# Nanobody design against a bacterial helix-turn-helix protein

The surface covered by this nanobody is mostly helical, with exposed leucines and a tryptophan on one side and polar and charged side chains on the other. It belongs to a DNA-binding helix-turn-helix (HTH) domain-containing protein from Enterobacteriaceae, and the sequence used may be a single domain. All structures and binding effects described here are computed, and none has been measured.

Target sequence: MLTQDLPSELFETTIPDSPTQMQPDSWATLLGQWADRALRSGHQNLLSEAQPEMERTLLTTALRHTQGHKQEAARLLGWGRNTLTRKLKELGME

Starting nanobody: QVQLVESGGGLVQVGGSLRLSCVVSGSTFDISGTGWYRQAPGKRREMVADINLFGIPSYAGSVKGRFTISRDNAKKTSYLQMNNVKPEDTGVYYCRLTSSRSYWGQGTQVTVSS

Co-folded model of the target and the binder:
């Protein structure tokens, strides 16, 4: 039985971990941690922050992959060229 | 409404250091990404450093190892520590929040003299 244990500090650990962090958390884990902090802080409308971050990241990555060729980058993202042009403007990337 | 005010710019000698600050008014600072951009005369505005909404920093290659971006959520302030500055670091430096309505400051001039 047992014990759940009492204080987890008994394992440690009181020394702060010095996380070498050689294994980054997964994308979904990072998003969940951010969302949890945002909700605990009383924020709403989390998508208004998260969706543009995702879109800027994907746009930046696709544009690097295509060396700046916008029509090809749009196709890689599943968008038409007009959609990519509008997103670049909306996201402050033009 | 959100306002960003940069400060700390000025004249600095080659090899010197300067710290820029950006105070943000508004409720979204602690959950938004922050960034610093610069624009030299006749050039496009370019990213210098940024911290995404997960807290992960990124740097332009030209400043990596010399500049450090940081933030203090309690003070709603973003910082850019500029060390070992070079003449090509001269320009107007802008602070940014990278939410769905990108917010920019008005800029602070940094001039590196030889």
């Amino acid at each position: 039985m047992l014990t759940q244990d009492l204080p987890s500090e008994l394992f440690e650990t009181t020394i702060p971990d010095s996380p070498t962090q050689m294994q980054p958390d997964s994308w979904a884990t990072l998003l969940g941690q951010w969302a949890d902090r945002a909700l605990r802080s009383g924020h709403q409308n989390l998508l208004s922050e998260a969706q543009p971050e995702m879109e800027r990241t994907l746009l930046t990555t696709a544009l690097r992959h295509t060396q700046g060729h916008k029509q090809e980058a749009a196709r890689l993202l599943g968008w038409g060229r007009n959609t990519l042009t509008r997103k670049l403007k909306e996201l402050g990337m033009e | 409404q959100v306002q960003l005010v940069e400060s700390g710019g000025g004249l600095v000698q080659v090899g010197g250091s300067l710290r820029l600050s950006c105070v943000v008014s508004g409720s979204t600072f602690d959950i938004s990404g922050t960034g610093w951009y610069r624009q030299a005369p006749g050039k496009r505005r370019e990213m210098v450093a940024d911290i995404n909404l997960f807290g992960i920093p990124s740097y332009a290659g030209s400043v990596k190892g010399r500049f450090t971006i940081s933030r203090d959520n309690a003070k709603k302030t973003s910082y850019l520590q500029m060390n070992n500055v070079k003449p090509e670091d001269t320009g107007v430096y802008y602070c940014r929040l990278t939410s769905s309505r990108s917010y920019w400051g008005q800029g602070t001039q940094v001039t590196v003299s030889s």

Numbering is sequential along each chain, rather than by an antibody scheme. At the start, the binder's CDR1 meets target W34, A38, H43 and E49. CDR2 lies against target L30, L31, W34 and E53, while CDR3 reaches target S48, R56 and L91. Mutations always refer to the binder, and each mutant is compared with the parent, the best design up to that point.

## 1. S102I

S102I ranks higher than the starting design and becomes the parent. In CDR3, the serine only grazes target L91, whereas the larger, nonpolar isoleucine rests against target G92.

Other contacts shift too. Binder T28 and S99 gain hydrogen bonds to target E49, and the S99 backbone bonds to target R56. Binder R96 moves away from the like charge of R56 but loses its bond to the target L91 backbone, and binder S100 loses its backbone bond to target S48. The benefit may come from this rearrangement as much as from the new packing.

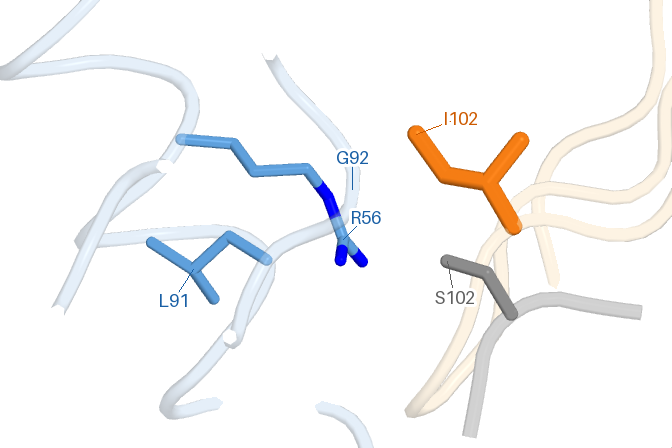
S102I beside target R56, L91 and G92, with the old side chain in gray, the new one in orange and target residues in blue. The close-ups each come from a single predicted structure, whose polar contacts are dashed; only those that persist from model to model count as bonds in the text.

## 2. S99G

S99G scores level with the parent and is not kept. Glycine gives up this CDR3 serine's hydrogen bond to target E49, while its backbone keeps the bond to target R56 and adds target E53. Binder T98 also bonds to E53, and the binder S100 backbone to E49, but CDR1 residues T28, I31 and S32 lose contacts with E49. The gains and losses appear to cancel.

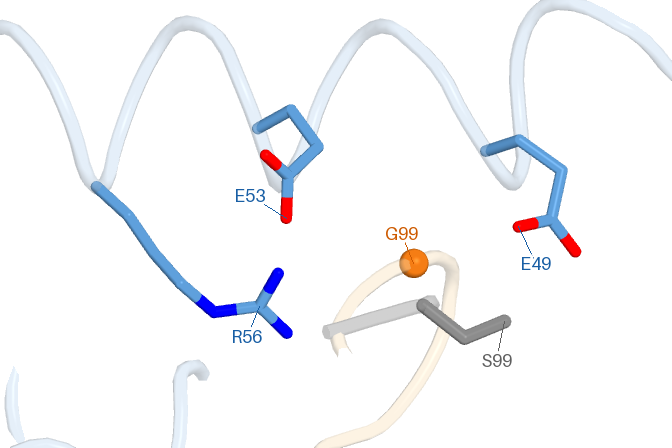
S99G with target E49, E53 and R56.

## 3. I31S+F54S+I102L

I31S+F54S+I102L is predicted to bind far worse, and the parent stays. In the parent, binder I31 sits against target W34, A38, H43 and E49, binder F54 covers target L30, L31 and W34, and binder I102 touches target G92. The mutant cannot be placed reliably. Replacing large hydrophobic groups with serines probably strips the cover from W34, though no single mutation can be blamed.

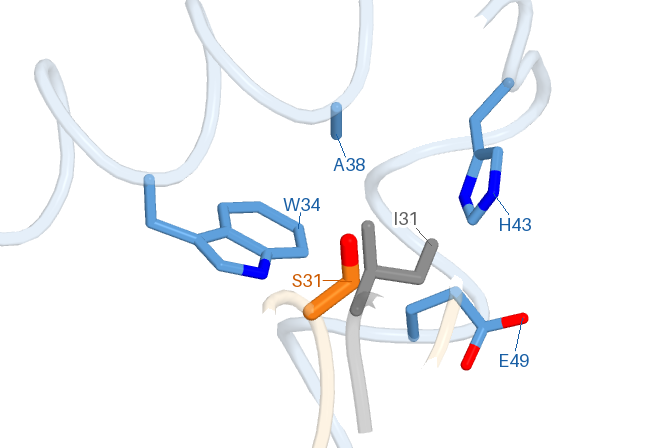
I31S with target W34, A38, H43 and E49.

## 4. I56L

With I56L the ranking is essentially unchanged, so isoleucine remains. Either side chain at this CDR2 position only brushes target L30. Exchanging isomers at the rim of the interface seems to matter little.

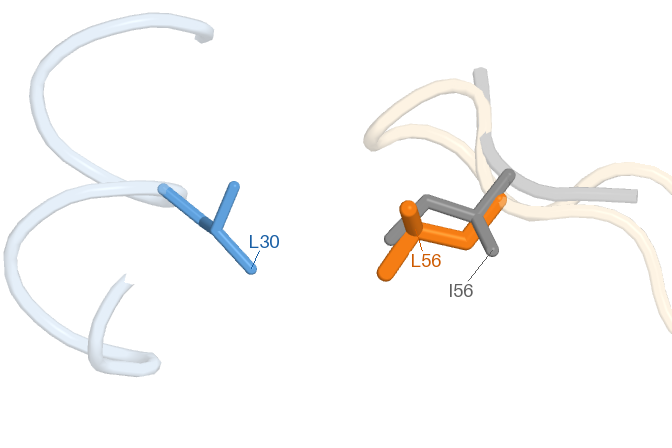
I56L beside target L30.

## 5. L53I

L53I scores below the parent and is dropped. The CDR2 leucine lies against target W34 and E53, but the isoleucine mutant has no dependable modelled position. Isoleucine is just as large and nonpolar, yet it branches closer to the backbone, which suggests that shape matters here.

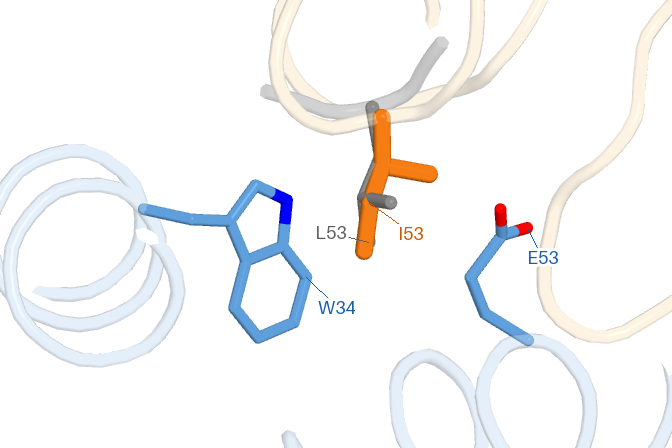
L53I with target W34 and E53.

## 6. S100L

S100L ranks far lower and is discarded. The CDR3 serine sits lightly against target S48, E49, P52 and R56, and with leucine the model finds no convincing arrangement. A bulky hydrophobic group may fit poorly in these largely polar surroundings, although the serine's faint contacts do not establish the cause.

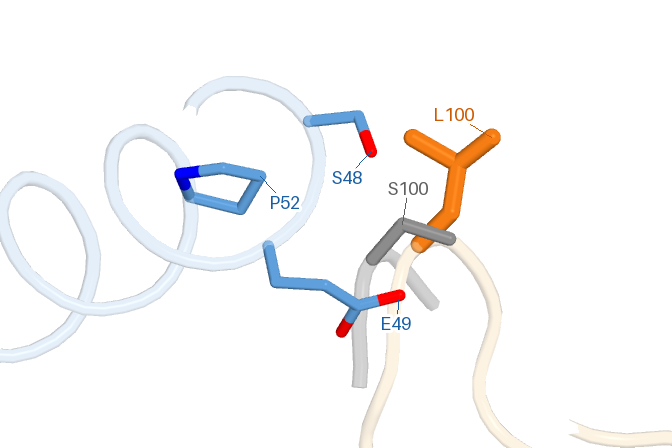
S100L with target S48, E49 and P52.

## 7. T98S

T98S is predicted to bind more tightly and becomes the new parent, retaining S102I. The CDR3 threonine makes only glancing contact with target E53 and R56, while serine hydrogen-bonds to both. Removing the methyl group plausibly lets the hydroxyl, which can both donate and accept hydrogen bonds, settle between the acid and the base.

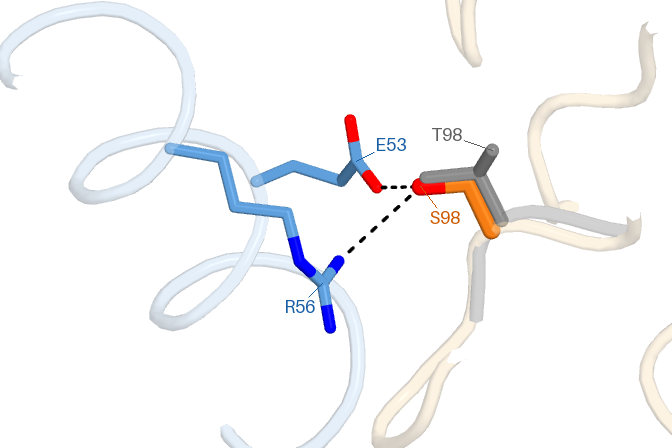
T98S with target E53 and R56.

## 8. S32G+L53M+I102S

S32G+L53M+I102S scores far below the parent and is not carried forward. The mutations remove the CDR1 hydroxyl that bonds to target E49, put a flexible methionine in place of the leucine on target W34 and E53, and reverse the change at binder position 102, where isoleucine now leans on target R56. With all three CDRs altered and no trustworthy pose, the loss cannot be apportioned.

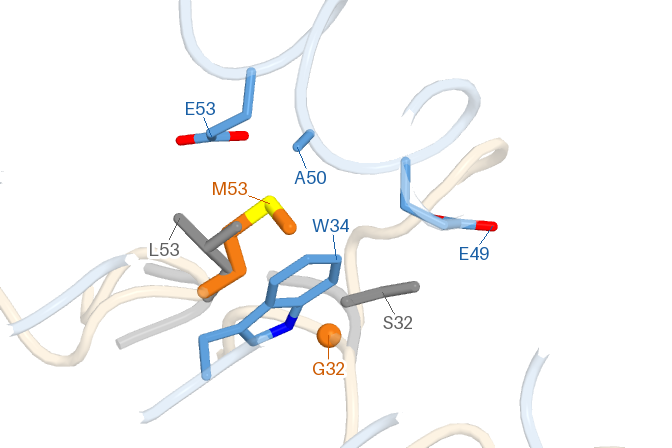
L53M and S32G with target W34, E49, A50 and E53.

## 9. D30S+I31G+I102E

D30S+I31G+I102E is predicted to bind far more weakly, leaving the parent in place. Binder D30 had touched and hydrogen-bonded to target H43, and binder I31 had filled the space beside target W34 and A38, which glycine cannot do. Glutamate at binder position 102 could in principle pair with target R56, but the mutant's placement is too uncertain to tell. Lost CDR1 packing is a plausible contributor.

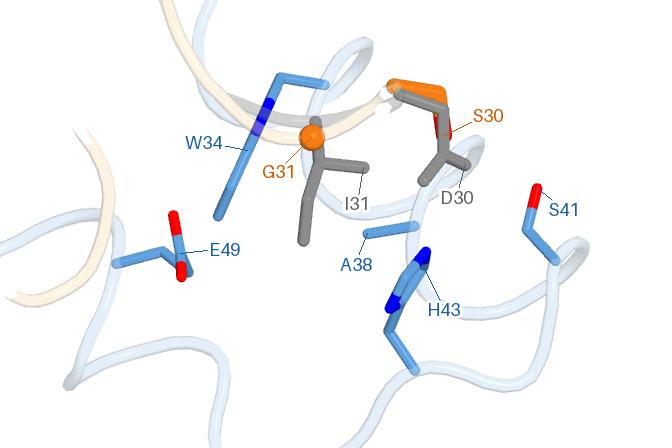
I31G and D30S, with the mutant laid onto the parent's pose, near target W34, A38, S41, H43 and E49.

## 10. F54Y

F54Y ranks far lower than the parent, so phenylalanine stays. The tyrosine still covers target L30, L31 and W34, and it also touches and hydrogen-bonds to target W27. The binder L53 backbone gains a bond to target R37.

Elsewhere, however, binder S98 loses its bonds to target E53 and R56, and binder T28 its bond to target E49. Accommodating the hydroxyl may shift the whole nanobody, so that a local gain in CDR2 costs more in the other loops.

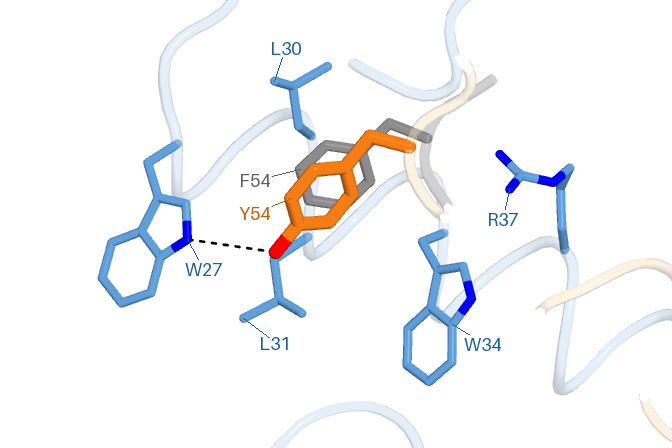
F54Y with target W27, L30, L31, W34 and R37.

## 11. D30E+L53Q+S98G

D30E+L53Q+S98G is predicted to bind much worse and is set aside. It lengthens the acid that bonds to target H43, puts a polar amide where leucine met target W34 and E53, and deletes the hydroxyl that bonds to target E53 and R56. No reliable complex emerges, and any of these changes could contribute.

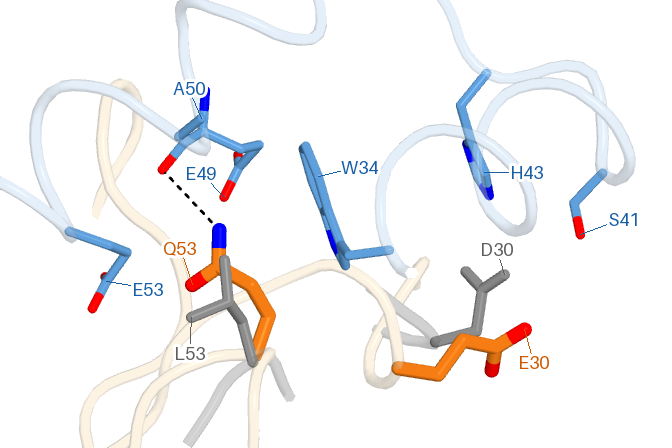
L53Q and D30E with target W34, S41, H43, E49, A50 and E53.

## 12. L53F+F54L+S99G

L53F+F54L+S99G scores above the parent and replaces it, with all three mutations carried forward. The aromatic ring effectively moves one place along CDR2. Binder F53 keeps the leucine's contacts with target W34 and E53 and extends to target L31, A50 and M54. The smaller binder L54 still covers target L30, L31 and W34, and binder I56 now settles onto L30.

In CDR3, G99 keeps the backbone bond to target R56. Target E49 loses its bonds to binder T28, S32 and residue 99 but gains one to the S100 backbone. Binder S98 no longer bonds to R56, and binder R96 comes close to that like charge again.

Broader hydrophobic packing likely outweighs these polar losses. S99G alone was neutral in an earlier parent, which points toward the CDR2 pair, but neither of those mutations is tested alone.

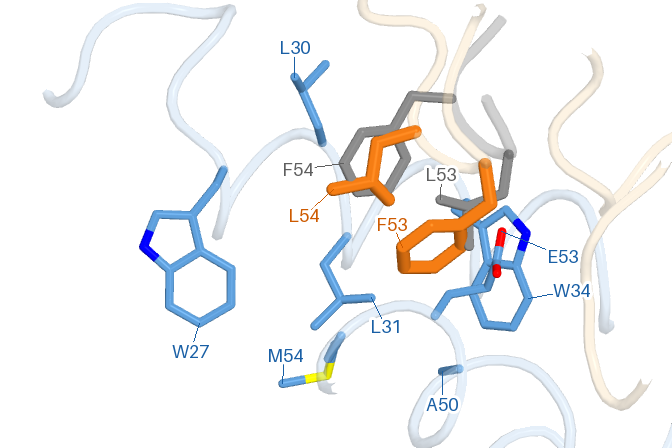
L53F and F54L with target W27, L30, L31, W34, A50, E53 and M54.

## 13. R96P

R96P is predicted to bind more weakly and is not adopted. Proline removes the positive charge near target R56 and makes no lasting contact of its own. Less repulsion ought to help, so the contacts do not explain the result. Proline may instead distort the backbone at the base of CDR3.

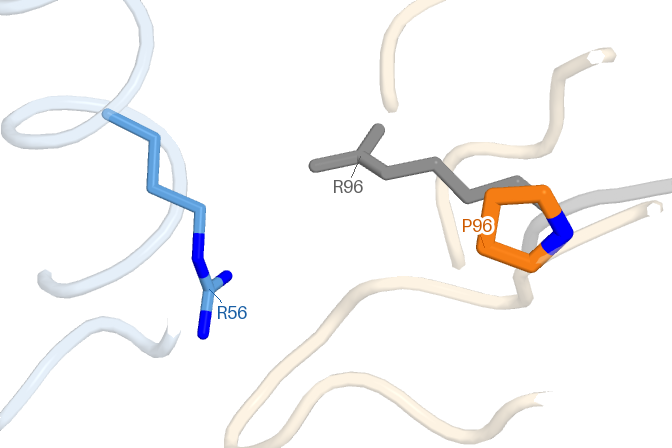
R96P near target R56.

## 14. D30T

D30T ranks about even with the parent, which keeps its aspartate. The CDR1 hydrogen bond to target H43 gives way to a light touch from threonine. That bond apparently adds little, as is common for polar contacts that compete with water.

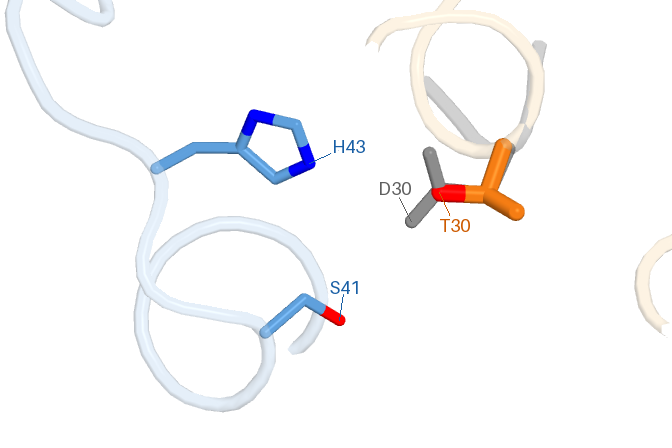
D30T with target S41 and H43.

## 15. T28E+R96H+S98F

T28E+R96H+S98F scores well below the parent, a large drop, and is not kept. Binder T28 only skims target H43, binder R96 lies near target R56, and binder S98 bonds to target E53. The mutant's pose is unresolved. A phenyl ring at position 98, where serine outranked even threonine, is a likely cause, but the other mutations may share the blame.

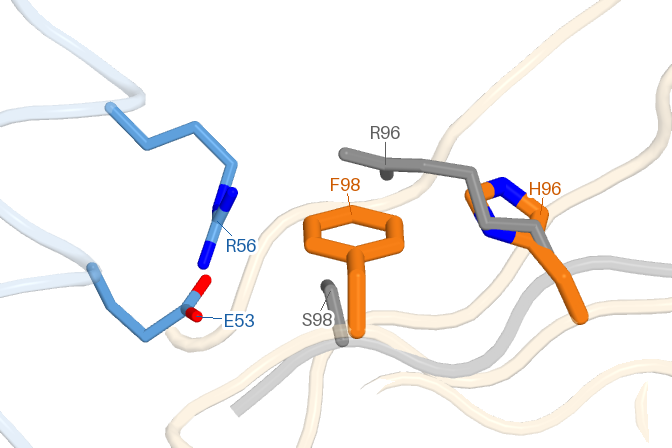
S98F and R96H with target E53 and R56.

## 16. I31Y

I31Y is predicted to bind worse, so isoleucine stays. Tyrosine preserves this CDR1 residue's backbone bond to target W34 and its packing against W34 and A38, but it trades target H43 and E49 for S41. Binder D30 also loses its bond to H43. Since D30T gives up that bond at no clear cost, the ring's poorer fit is the likelier explanation.

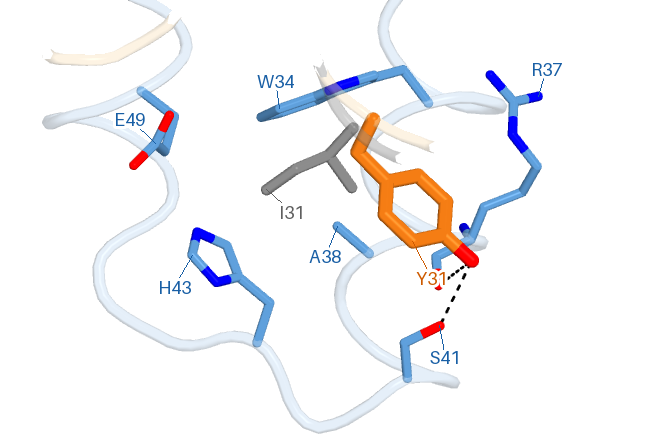
I31Y with target W34, R37, A38, S41, H43 and E49.

## 17. I31V+I56M+R101Y

I31V+I56M+R101Y ranks lower, and the parent stands. Binder V31 keeps the isoleucine's target partners, binder M56 still rests on target L30, and CDR3 position 101 only grazes target R56 with either side chain. Binder D30 loses its bond to target H43. These small differences do not clearly explain the drop, though valine may fill its site less completely.

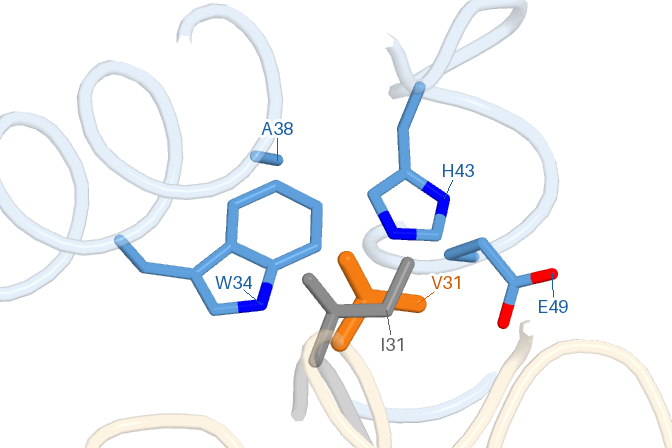
I31V with target W34, A38, H43 and E49.

## The final design

The best design is mutant 12, which differs from the start by L53F+F54L+T98S+S99G+S102I. It ranks far higher than the starting nanobody, and its predicted interface is moderately confident.

Final sequence: QVQLVESGGGLVQVGGSLRLSCVVSGSTFDISGTGWYRQAPGKRREMVADINFLGIPSYAGSVKGRFTISRDNAKKTSYLQMNNVKPEDTGVYYCRLSGSRIYWGQGTQVTVSS

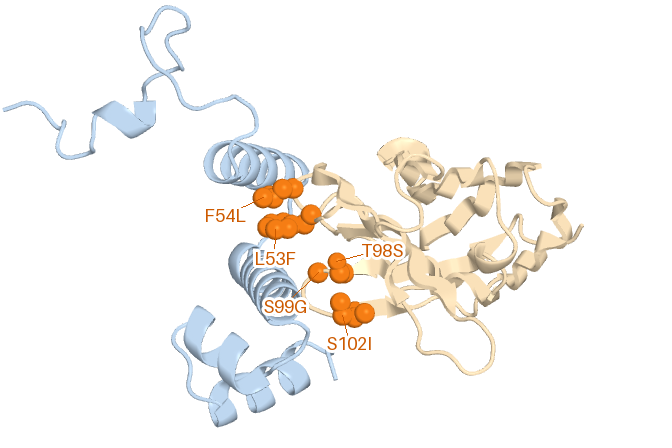
The final complex, with the target in pale blue, the binder in pale orange and the side chains that differ from the start as orange spheres.

## What this target wants

The predictions favor closely fitted hydrophobic cover around target W34. Binder I31 covers it on the A38 and H43 side and adds a backbone hydrogen bond. Binder F53, paired with L54, spreads across target L30, L31, A50 and M54.

Along target E49, E53 and R56, they favor small CDR3 residues that can hydrogen-bond through hydroxyls or backbone: serine at binder positions 98 and 100, and glycine or serine at 99. Isoleucine is preferred to serine at binder position 102, where it ends up against target R56. Binder positions 30 and 56 tolerate the modest changes tried alone.

The predictions argue against tyrosine at binder positions 31 or 54, isoleucine at 53, leucine at 100 and proline at 96. Combinations that put small or polar residues at 31, 53 or 54 also fare badly. A new hydrogen bond or one less repulsive charge is no guarantee of better predicted binding, so check what each mutation does to the other loops.